# Side-chain substitutions in an antibody Fv against a NUDIX hydrolase

The starting design was an antibody Fv modelled against a NUDIX hydrolase from Burkholderiaceae, possibly one domain of that protein.

Target: MKDRATAVCWKGNQILLVAKVRSKWSLPGGKPERGEQMVDAAIREVQEETRLVIKRPRLACLFVDPRAAHHVFEVDVHLNAVAKPSNEIKHCLWVMPDQISTLRTSSGTREIIELVARMRRSSPPAS

Starting Fv: VH: EVQLVESGGGLVQPGGSLRLSCAASGFTSIFQSFHWVRQAPGKGLEWIGEILAQSGYANVHEKFKDRFTISVDKAKNSAYLQMNSLRAEDTAVYYCTRTDIANVGNEAFDVWGQGTLVTVSS VL: DIQLTQSPSSLSASVGDRVTITCRASESISYDDDNFLQWYQQKPGKAPKLLIYAADNLQSGVPSRFSGSGSGTDFTLTISSLQPEDFATYYCQQSYSDFTFGQGTKLEIK

In silico complex, binder last:
Amino acid sequence: MKDRATAVCWKGNQILLVAKVRSKWSLPGGKPERGEQMVDAAIREVQEETRLVIKRPRLACLFVDPRAAHHVFEVDVHLNAVAKPSNEIKHCLWVMPDQISTLRTSSGTREIIELVARMRRSSPPAS
Amino acid sequence: EVQLVESGGGLVQPGGSLRLSCAASGFTSIFQSFHWVRQAPGKGLEWIGEILAQSGYANVHEKFKDRFTISVDKAKNSAYLQMNSLRAEDTAVYYCTRTDIANVGNEAFDVWGQGTLVTVSS
Amino acid sequence: DIQLTQSPSSLSASVGDRVTITCRASESISYDDDNFLQWYQQKPGKAPKLLIYAADNLQSGVPSRFSGSGSGTDFTLTISSLQPEDFATYYCQQSYSDFTFGQGTKLEIK
């Protein structure tokens, strides 16, 4: 089982999804480099995939699926933030969590989003 | 039903500039990507580039990147093709078309405009 | 860029004929059981019209005499019984890596 740093980036009530060419939509993320902390991997992967610089993401949960143990981080980005597809990413998309059912995603991605969205409704960020 | 209408074509001298518009009407979604495709007289179809309506992020074919820019105005539900340093070989009918990126793997040009003619001639 | 070569470049046929047009890609345009190949019909002075998407899916509103098949590098459009309104130019198009079109196949009345 591989560890994966996975990032939920909030722009208001929307979250950031990415898709590689010909791939399902997923959350930004990837495996840590040798000696890299999971939080630093999340920051690096978001920047590599979307050019967004995120600051002090917080660990929201550990989600385990058949392929990976996801260290799921949350962060709020500025309302003016622009994600730019980079590296292997063809598309970036900001969606409301309730729109996820209209996109091709893995069950793990859908489950992570539903969990994190539920937790956010219970502890909304300061406005 | 979605409709696309191009405008802005016309006669322009070599080295000139022209801005084409594509206005979308009917049902549209945040997953819509606008595309520009051109067809020179008696020739085949050539893809120029695309822009995702939601983000304004464009992907322009390397052949055109130095002269053509694609943009979007979400309030007007419209996409634009800015063409600079035009050459005789840019003479073509320019079509606007679309894909829906929610359906990765089934991205097809399902709606086309009628096209707008650009003639580059001295 | 992925190059698409259509065969034949033109053909003459009669109403009622079965017509087959092929499209060959310079490299595989299949991935994870998906085929990234579309077919379009274009009549003079008109925009292209989508016929087939993802190699073998018939677009809504397109007559069932049109069908597509193939995978990998080799794809086929078939018109099972040619009608007068089917005389047009046909294009294949790949969506595997950006977008490119075949050179077209002109279908003329014999």
């Amino acid at each position: 089982m591989k560890d994966r740093a996975t990032a939920v980036c909030w722009k208001g009530n929307q979250i950031l999804l990415v898709a590689k060419v010909r791939s399902k939509w997923s959350l930004p993320g990837g495996k840590p480099e040798r000696g890299e902390q999971m939080v630093d991997a999340a920051i690096r992967e978001v920047q590599e995939e979307t050019r967004l610089v995120i600051k002090r993401p917080r660990l929201a949960c550990l989600f385990v699926d058949p392929r990976a143990a996801h260290h799921v981080f949350e962060v709020d980005v500025h309302l003016n933030a622009v994600a730019k597809p980079s590296n292997e990413i063809k598309h970036c998309l900001w969606v409301m969590p309730d729109q996820i059912s209209t996109l091709r995603t893995s069950s793990g991605t859908r489950e992570i989003i539903e969990l994190v969205a539920r937790m956010r409704r219970s502890s909304p960020p300061a406005s | 039903e979605v409709q696309l209408v191009e405008s802005g074509g016309g006669l322009v001298q070599p080295g000139g500039s022209l801005r084409l518009s594509c206005a979308a009407s009917g049902f549209t979604s945040i997953f819509q990507s606008f595309h520009w495709v051109r067809q020179a007289p008696g020739k085949g179809l050539e893809w120029i580039g695309e822009i995702l309506a939601q983000s304004g992020y464009a992907n322009v074919h390397e052949k055109f990147k130095d002269r053509f820019t694609i943009s979007v105005d979400k309030a007007k539900n419209s996409a634009y093709l800015q063409m600079n340093s035009l050459r005789a070989e840019d003479t073509a009918v320019y079509y606007c078309t679309r894909t829906d990126i929610a359906n990765v793997g089934n991205e097809a040009f399902d709606v086309w405009g009628q096209g707008t003619l650009v003639t580059v001639s001295s | 860029d992925i190059q698409l070569t259509q065969s034949p470049s033109s053909l003459s046929a009669s109403v009622g004929d079965r017509v087959t047009i092929t499209c060959r890609a310079s490299e595989s345009i299949s991935y994870d059981d998906d085929n990234f190949l579309q077919w379009y019909q274009q009549k003079p002075g008109k925009a292209p019209k989508l016929l087939i998407y993802a190699a073998d899916n018939l677009q809504s509103g397109v007559p069932s005499r049109f069908s597509g098949s193939g995978s990998g590098t080799d794809f086929t459009l078939t018109i099972s019984s040619l009608q007068p309104e089917d005389f047009a130019t046909y294009y294949c198009q790949q969506s595997y890596s950006d977008f490119t079109f075949g050179q077209g196949t002109k279908l003329e009345i014999k």

Numbering is sequential along each chain, and residues without a heavy-chain or light-chain label belong to the target. All structures were computed, and every change in binding is a prediction rather than a measurement.

In CDR-H3, heavy-chain Ile101 lay against Trp25 and His91, while heavy-chain Val104 touched Arg22, Ser23 and Trp25. Heavy-chain Phe31 covered Leu93, Val95 and Leu103. Light-chain Tyr31, Phe36 and Tyr96 gathered around Arg22, and light-chain Asp34 formed a salt bridge with Arg104. Each round began from the parent, the best design up to that point.

## Round 1

Phenylalanine in place of heavy-chain Ile30, arginine in place of light-chain Tyr31 and asparagine in place of light-chain Tyr96 were predicted to destabilize the complex severely. No reliable pose emerged. The isoleucine had been peripheral, but both tyrosines had rested on Arg22. Losing their rings and adding a like charge nearby may have been costly.

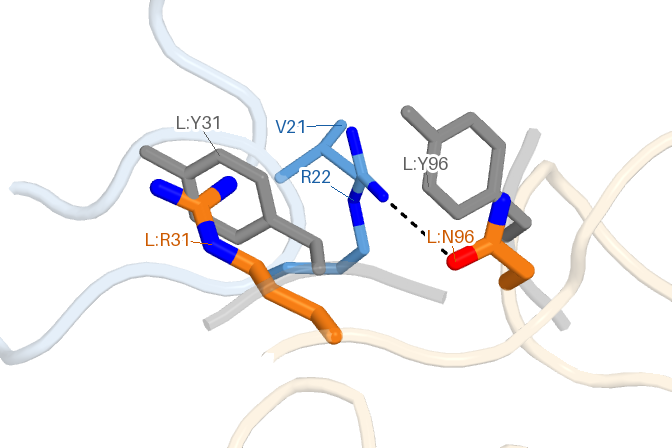
Arginine in place of light-chain Tyr31 and asparagine in place of light-chain Tyr96 near Val21 and Arg22, with old side chains gray, new ones orange and target residues blue. In every panel, a dashed line is a polar contact in that particular model; some don't hold up in repeat predictions, and the text doesn't count them.

## Round 2

This round put serine in place of heavy-chain Ile101, plus tyrosine in place of Phe36, tyrosine in place of Ser97 and glutamate in place of Asp98 in the light chain. The set was expected to hurt badly, and its placement was uncertain. Serine offers little of the hydrophobic surface that had met Trp25 and His91, though the two new tyrosines could also have disturbed the Arg22 site.

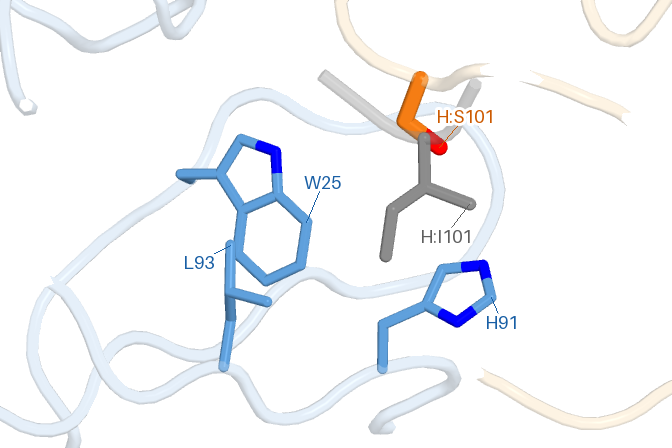
Serine in place of heavy-chain Ile101, overlaid on the parent's pose beside Trp25, His91 and Leu93.

## Round 3

Phenylalanine in place of both heavy-chain Gln54 and Ile101, with glutamate in place of light-chain Asp34 and glutamine in place of light-chain Asp98, was predicted to be strongly destabilizing. The variant could not be docked convincingly. Heavy-chain Gln54 had hydrogen-bonded to the Trp94 backbone, which a phenyl ring cannot do, and the other ring may have crowded Trp25.

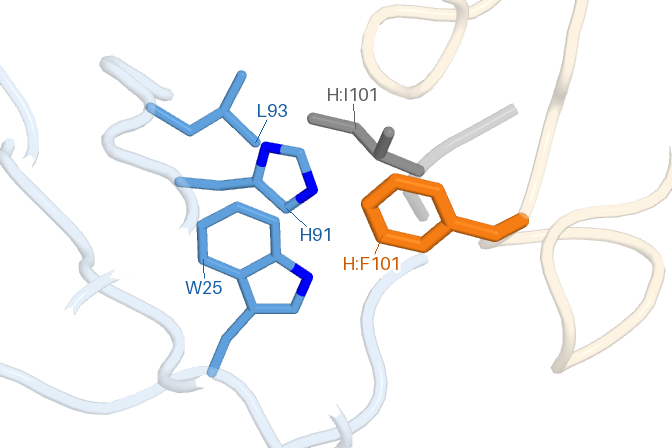
Phenylalanine in place of heavy-chain Ile101, superimposed on the parent's pose near Trp25, His91 and Leu93.

## Round 4

With aspartate in place of heavy-chain Ala102, glutamine in place of heavy-chain Ala108 and leucine in place of light-chain Tyr96, the Fv was expected to suffer greatly. Its pose was unresolved. Heavy-chain Ala102 had grazed Trp25 and Leu103, a possibly awkward spot for a charge, and leucine lacks the flat face that tyrosine had offered Arg22. Heavy-chain Ala108 had no consistent contact.

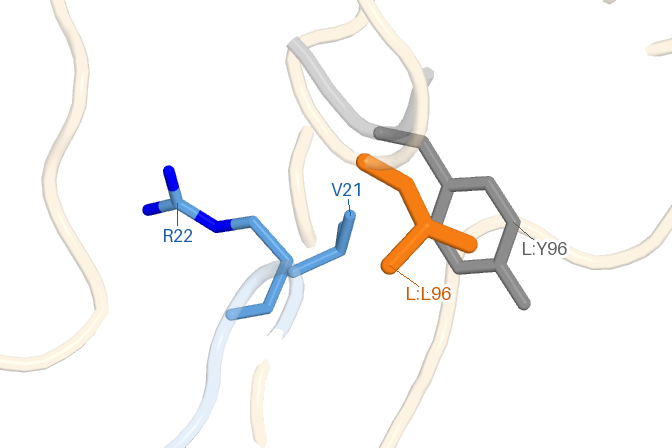
Leucine in place of light-chain Tyr96, with Val21 and Arg22.

## Round 5

The heavy chain took histidine in place of Phe31 and leucine in place of Tyr57, and the light chain took asparagine in place of both Asp98 and Phe99. Predicted stability hardly moved. Histidine kept Leu103 and hydrogen-bonded to Thr102, but gave up Leu93 and Val95. Leucine met Lys84 instead of Pro85, and the light-chain positions stayed off the target. Gains and losses may have cancelled, and the parent was retained.

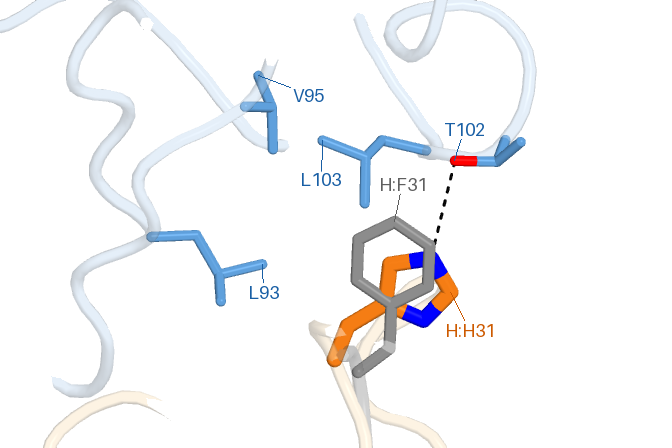
Histidine in place of heavy-chain Phe31, among Leu93, Val95, Thr102 and Leu103.

## Round 6

Threonine in place of heavy-chain Ser55, threonine in place of light-chain Ser30 and glycine in place of light-chain Asp98 were expected neither to help nor to hurt. The heavy-chain threonine just reached Cys92, while neither light-chain position engaged the target before or after. None was carried forward.

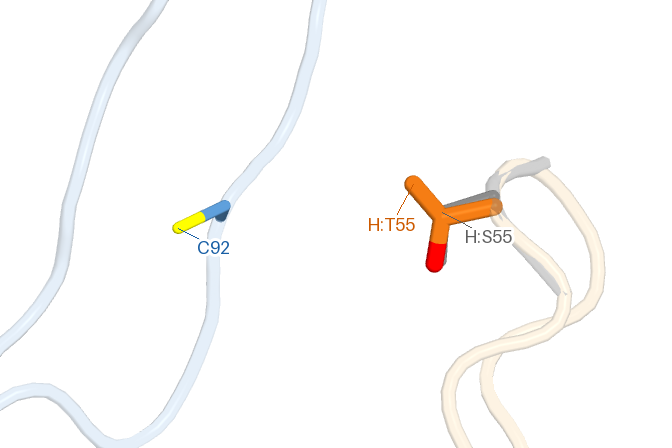
Threonine in place of heavy-chain Ser55, next to Cys92.

## Round 7

Glutamine in place of Phe31 and arginine in place of Ile101 in the heavy chain came with isoleucine in place of Tyr96 and leucine in place of Phe99 in the light chain. A large destabilization was predicted, with no trustworthy pose. Two hydrophobic contact residues had turned polar and Arg22 had lost an aromatic partner, so several explanations were possible.

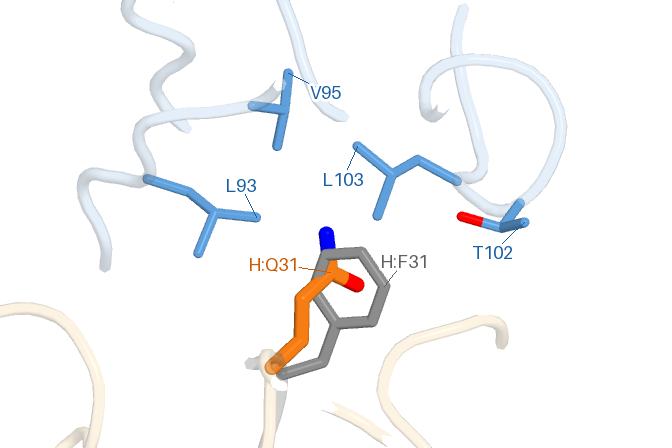
Glutamine in place of heavy-chain Phe31, laid onto the parent's pose by Leu93, Val95, Thr102 and Leu103.

## Round 8

Leucine in place of heavy-chain Ile30 left predicted stability essentially unchanged. Isoleucine had brushed Leu93, Trp94 and Gln99, and leucine brushed only Gln99. This CDR-H1 position seemed too peripheral for the difference in branching to matter, and isoleucine stayed.

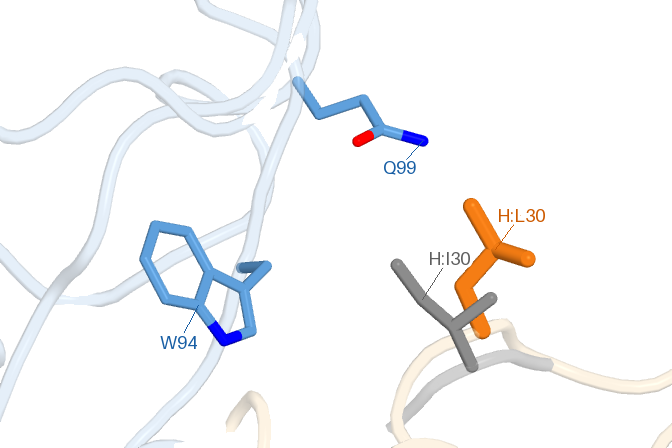
Leucine in place of heavy-chain Ile30, near Trp94 and Gln99.

## Round 9

Isoleucine in place of heavy-chain Leu52, glutamate in place of heavy-chain Tyr57 and histidine in place of light-chain Tyr96 were expected to hurt. The isoleucine gained His91, the glutamate still touched Pro85, and the histidine still lay on Arg22. However, the backbone hydrogen bond to Arg22 disappeared, as did that arginine's contacts with light-chain Phe36 and heavy-chain Val104. Heavy-chain Ile101 also lost His91. A looser hold on Arg22 was one plausible cause.

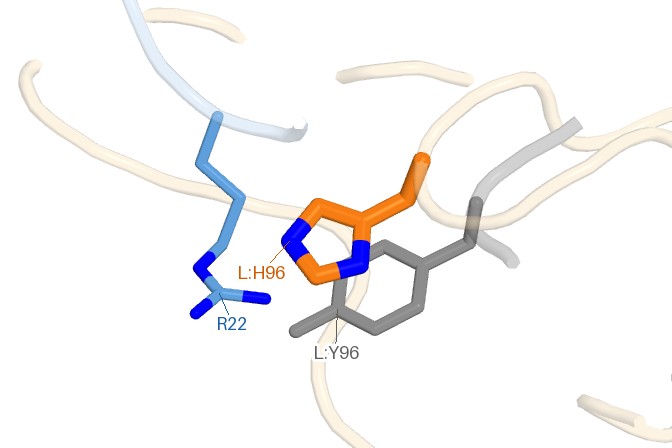
Histidine in place of light-chain Tyr96, beside Arg22.

## Round 10

On its own, tryptophan in place of heavy-chain Leu52 was predicted to destabilize the complex sharply, leaving no dependable pose. Leucine had only skimmed Cys92 and Leu93. The bulky indole probably could not fit against this strand, a reminder that light contact need not mean spare room.

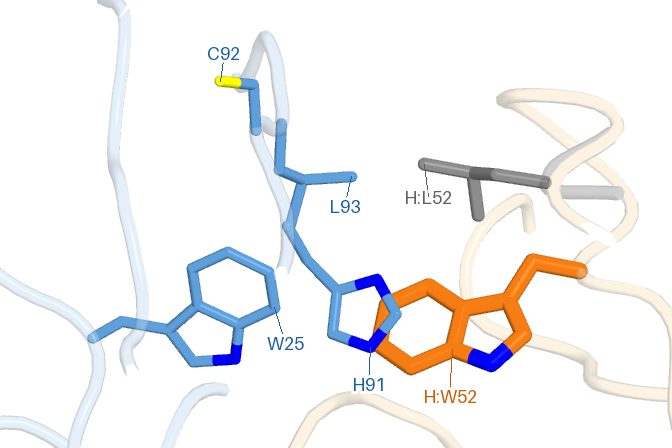
Tryptophan in place of heavy-chain Leu52, with Trp25, His91, Cys92 and Leu93.

## Round 11

In the heavy chain, tryptophan in place of Glu50, isoleucine in place of both Tyr57 and Ala102, and leucine in place of Val104 were expected to hurt considerably. No credible arrangement was found. Three substitutions added bulk near Trp25 or His91, suggesting crowding, and heavy-chain Glu50 had also offered a complementary charge close to Lys90.

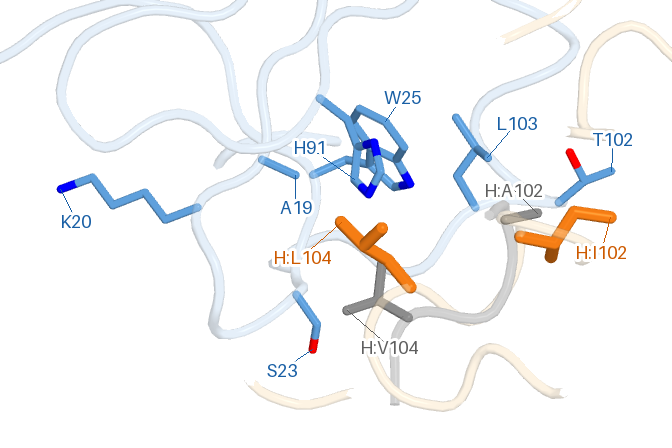
Leucine in place of heavy-chain Val104 and isoleucine in place of heavy-chain Ala102, near Ala19, Ser23, Trp25, His91 and Leu103.

## Round 12

Glutamate in place of light-chain Asp98 made no appreciable predicted difference and was not kept. Neither acid held a contact with the target. Heavy-chain Val104 traded Arg22 for Ala19, as it also had in round 6, apparently at little cost.

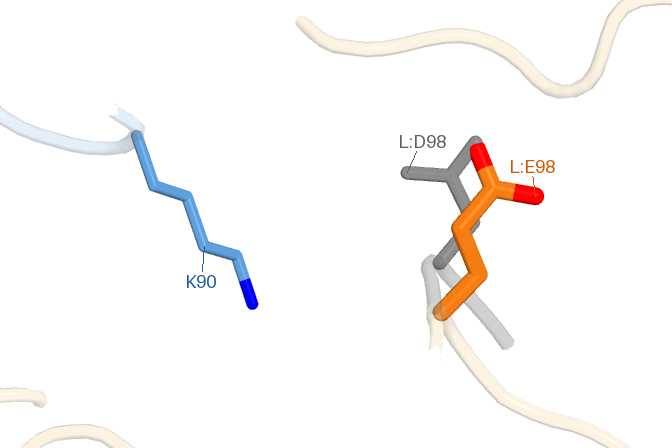
Glutamate in place of light-chain Asp98, shown with Lys90.

## Round 13

Lysine in place of heavy-chain Tyr57, glutamine in place of heavy-chain Ala102 and glutamine in place of light-chain Tyr96 were predicted to be heavily destabilizing. The pose was again uncertain. The rings on Pro85 and Arg22 were both gone, and a longer side chain sat beside Trp25, so no single cause could be assigned.

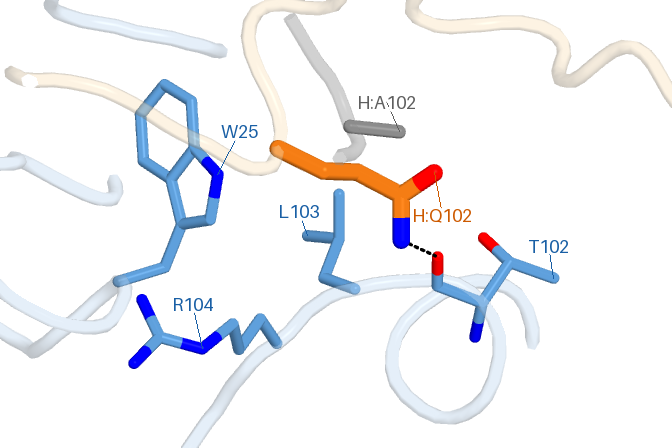
Glutamine in place of heavy-chain Ala102, among Trp25, Thr102, Leu103 and Arg104.

## Round 14

Valine in place of heavy-chain Ile101 was predicted to stabilize the complex greatly. Valine kept the backbone hydrogen bond to Trp25 and the packing on Trp25 and His91. Around it, heavy-chain Gln54 gained Leu93, heavy-chain Ala102 gained Leu103, and heavy-chain Val104 moved from Arg22 to Lys24. Removing one carbon probably let CDR-H3 settle more closely while preserving a branched, hydrophobic contact. This variant became the parent.

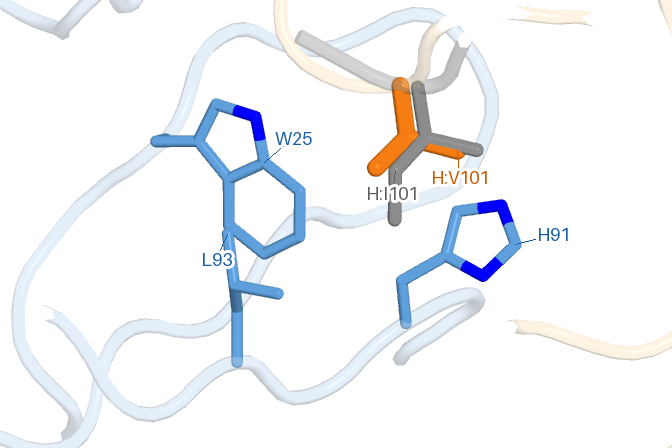
Valine in place of heavy-chain Ile101, against Trp25, His91 and Leu93.

## Round 15

The heavy chain received threonine in place of Ser55, aspartate in place of Asn103 and leucine in place of Gly105, and the light chain glutamate in place of Asp34. Together they were expected to help, and all were carried forward.

Where asparagine had scarcely touched Arg104, aspartate packed against it and formed a salt bridge. The light-chain glutamate preserved the existing bridge, giving that arginine two acidic partners. Leucine supplied a side chain where glycine had none, reaching Arg22, Ser23 and Arg104, while threonine only grazed Cys92. Elsewhere, heavy-chain Glu107 gained a hydrogen bond to His91, and heavy-chain Val104 lost its backbone bond to Arg104. The added charge pairing and packing were plausible sources of the gain, but neither was tested alone.

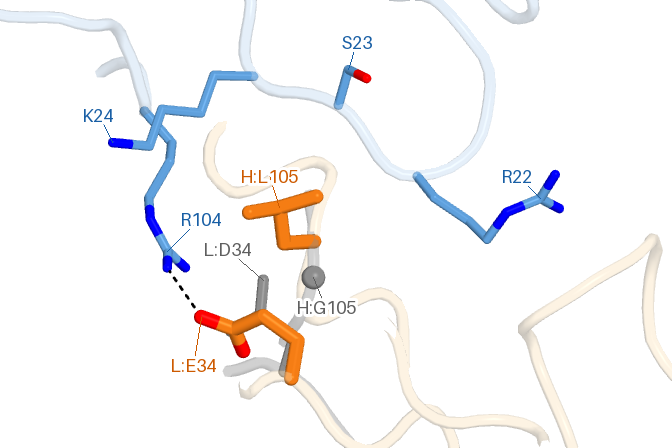
Leucine in place of heavy-chain Gly105 and glutamate in place of light-chain Asp34, with Arg22, Ser23, Lys24 and Arg104.

## Round 16

Asparagine in place of heavy-chain Gln54, proline in place of heavy-chain Val104 and phenylalanine in place of light-chain Leu37 were predicted to stabilize the complex further, giving a new parent. Asparagine retained Leu93 and the hydrogen bond to the Trp94 backbone, but stopped packing on Trp94. Proline met Ala19, Lys24 and Trp25 just as valine had, and the light-chain position remained off the interface. The contacts did not explain the gain, though proline may have stiffened CDR-H3 in a suitable shape.

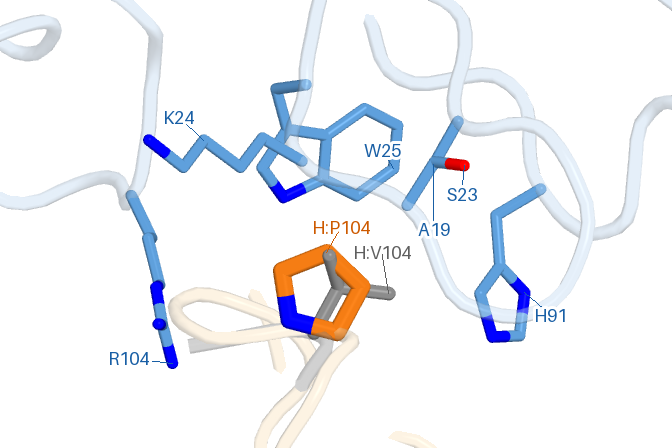
Proline in place of heavy-chain Val104, near Ala19, Ser23, Lys24, Trp25, His91 and Arg104.

## Round 17

Tyrosine in place of heavy-chain Val101 was expected to hurt. It kept the backbone bond to Trp25 and the contact with His91, but no longer packed on Trp25. Hydrogen bonds from heavy-chain Ala102 to Trp25 and from heavy-chain Glu107 to His91 also vanished. The large ring probably displaced the loop, and valine was retained.

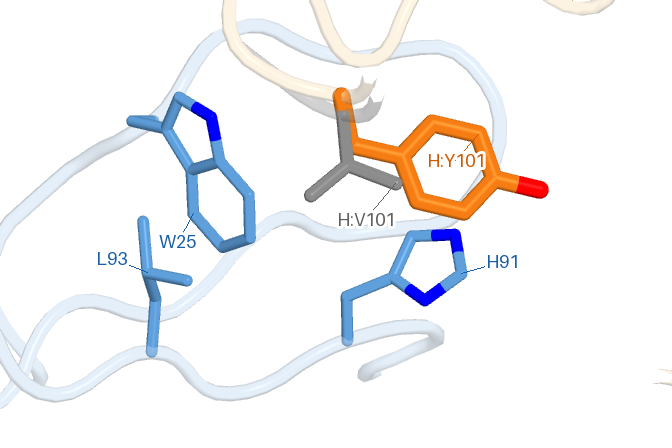
Tyrosine in place of heavy-chain Val101, beside Trp25, His91 and Leu93.

## What the predictions favor against this target

The best design came from round 16 and carried the substitutions of rounds 14, 15 and 16. It had a confidently modelled interface and was predicted to form a far more stable complex than the starting Fv.

Final Fv: VH: EVQLVESGGGLVQPGGSLRLSCAASGFTSIFQSFHWVRQAPGKGLEWIGEILANTGYANVHEKFKDRFTISVDKAKNSAYLQMNSLRAEDTAVYYCTRTDVADPLNEAFDVWGQGTLVTVSS VL: DIQLTQSPSSLSASVGDRVTITCRASESISYDDENFFQWYQQKPGKAPKLLIYAADNLQSGVPSRFSGSGSGTDFTLTISSLQPEDFATYYCQQSYSDFTFGQGTKLEIK

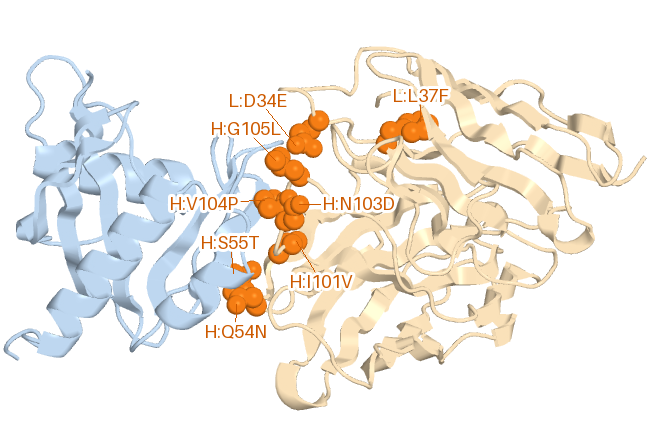
The whole final complex, with the target pale blue, the Fv pale orange and side chains that differ from the start as orange spheres.

The predictions favored a compact CDR-H3 against Trp25 and His91. The clearest evidence was for a small, branched hydrophobe at heavy-chain position 101, where valine outperformed isoleucine and tyrosine in single substitutions. Heavy-chain Ala102 made backbone hydrogen bonds to Trp25 and Arg104, while heavy-chain Pro104 and Leu105 covered the stretch from Arg22 to Trp25.

The basic target residues suited acidic or aromatic partners. Heavy-chain Asp103 and light-chain Glu34 paired with Arg104, and heavy-chain Glu107 with Lys90. Light-chain Tyr31, Phe36 and Tyr96 surrounded Arg22. Along the strand, heavy-chain Phe31 covered Leu93 and Val95, and an amide at heavy-chain position 54 bonded to the Trp94 backbone.

The predictions argued against large aromatics at heavy-chain positions 52 and 101. Every variant that enlarged heavy-chain Ala102 or replaced light-chain Tyr96 also fared worse, although always alongside other substitutions. Conservative changes at heavy-chain position 30 and light-chain position 98 offered no predicted benefit.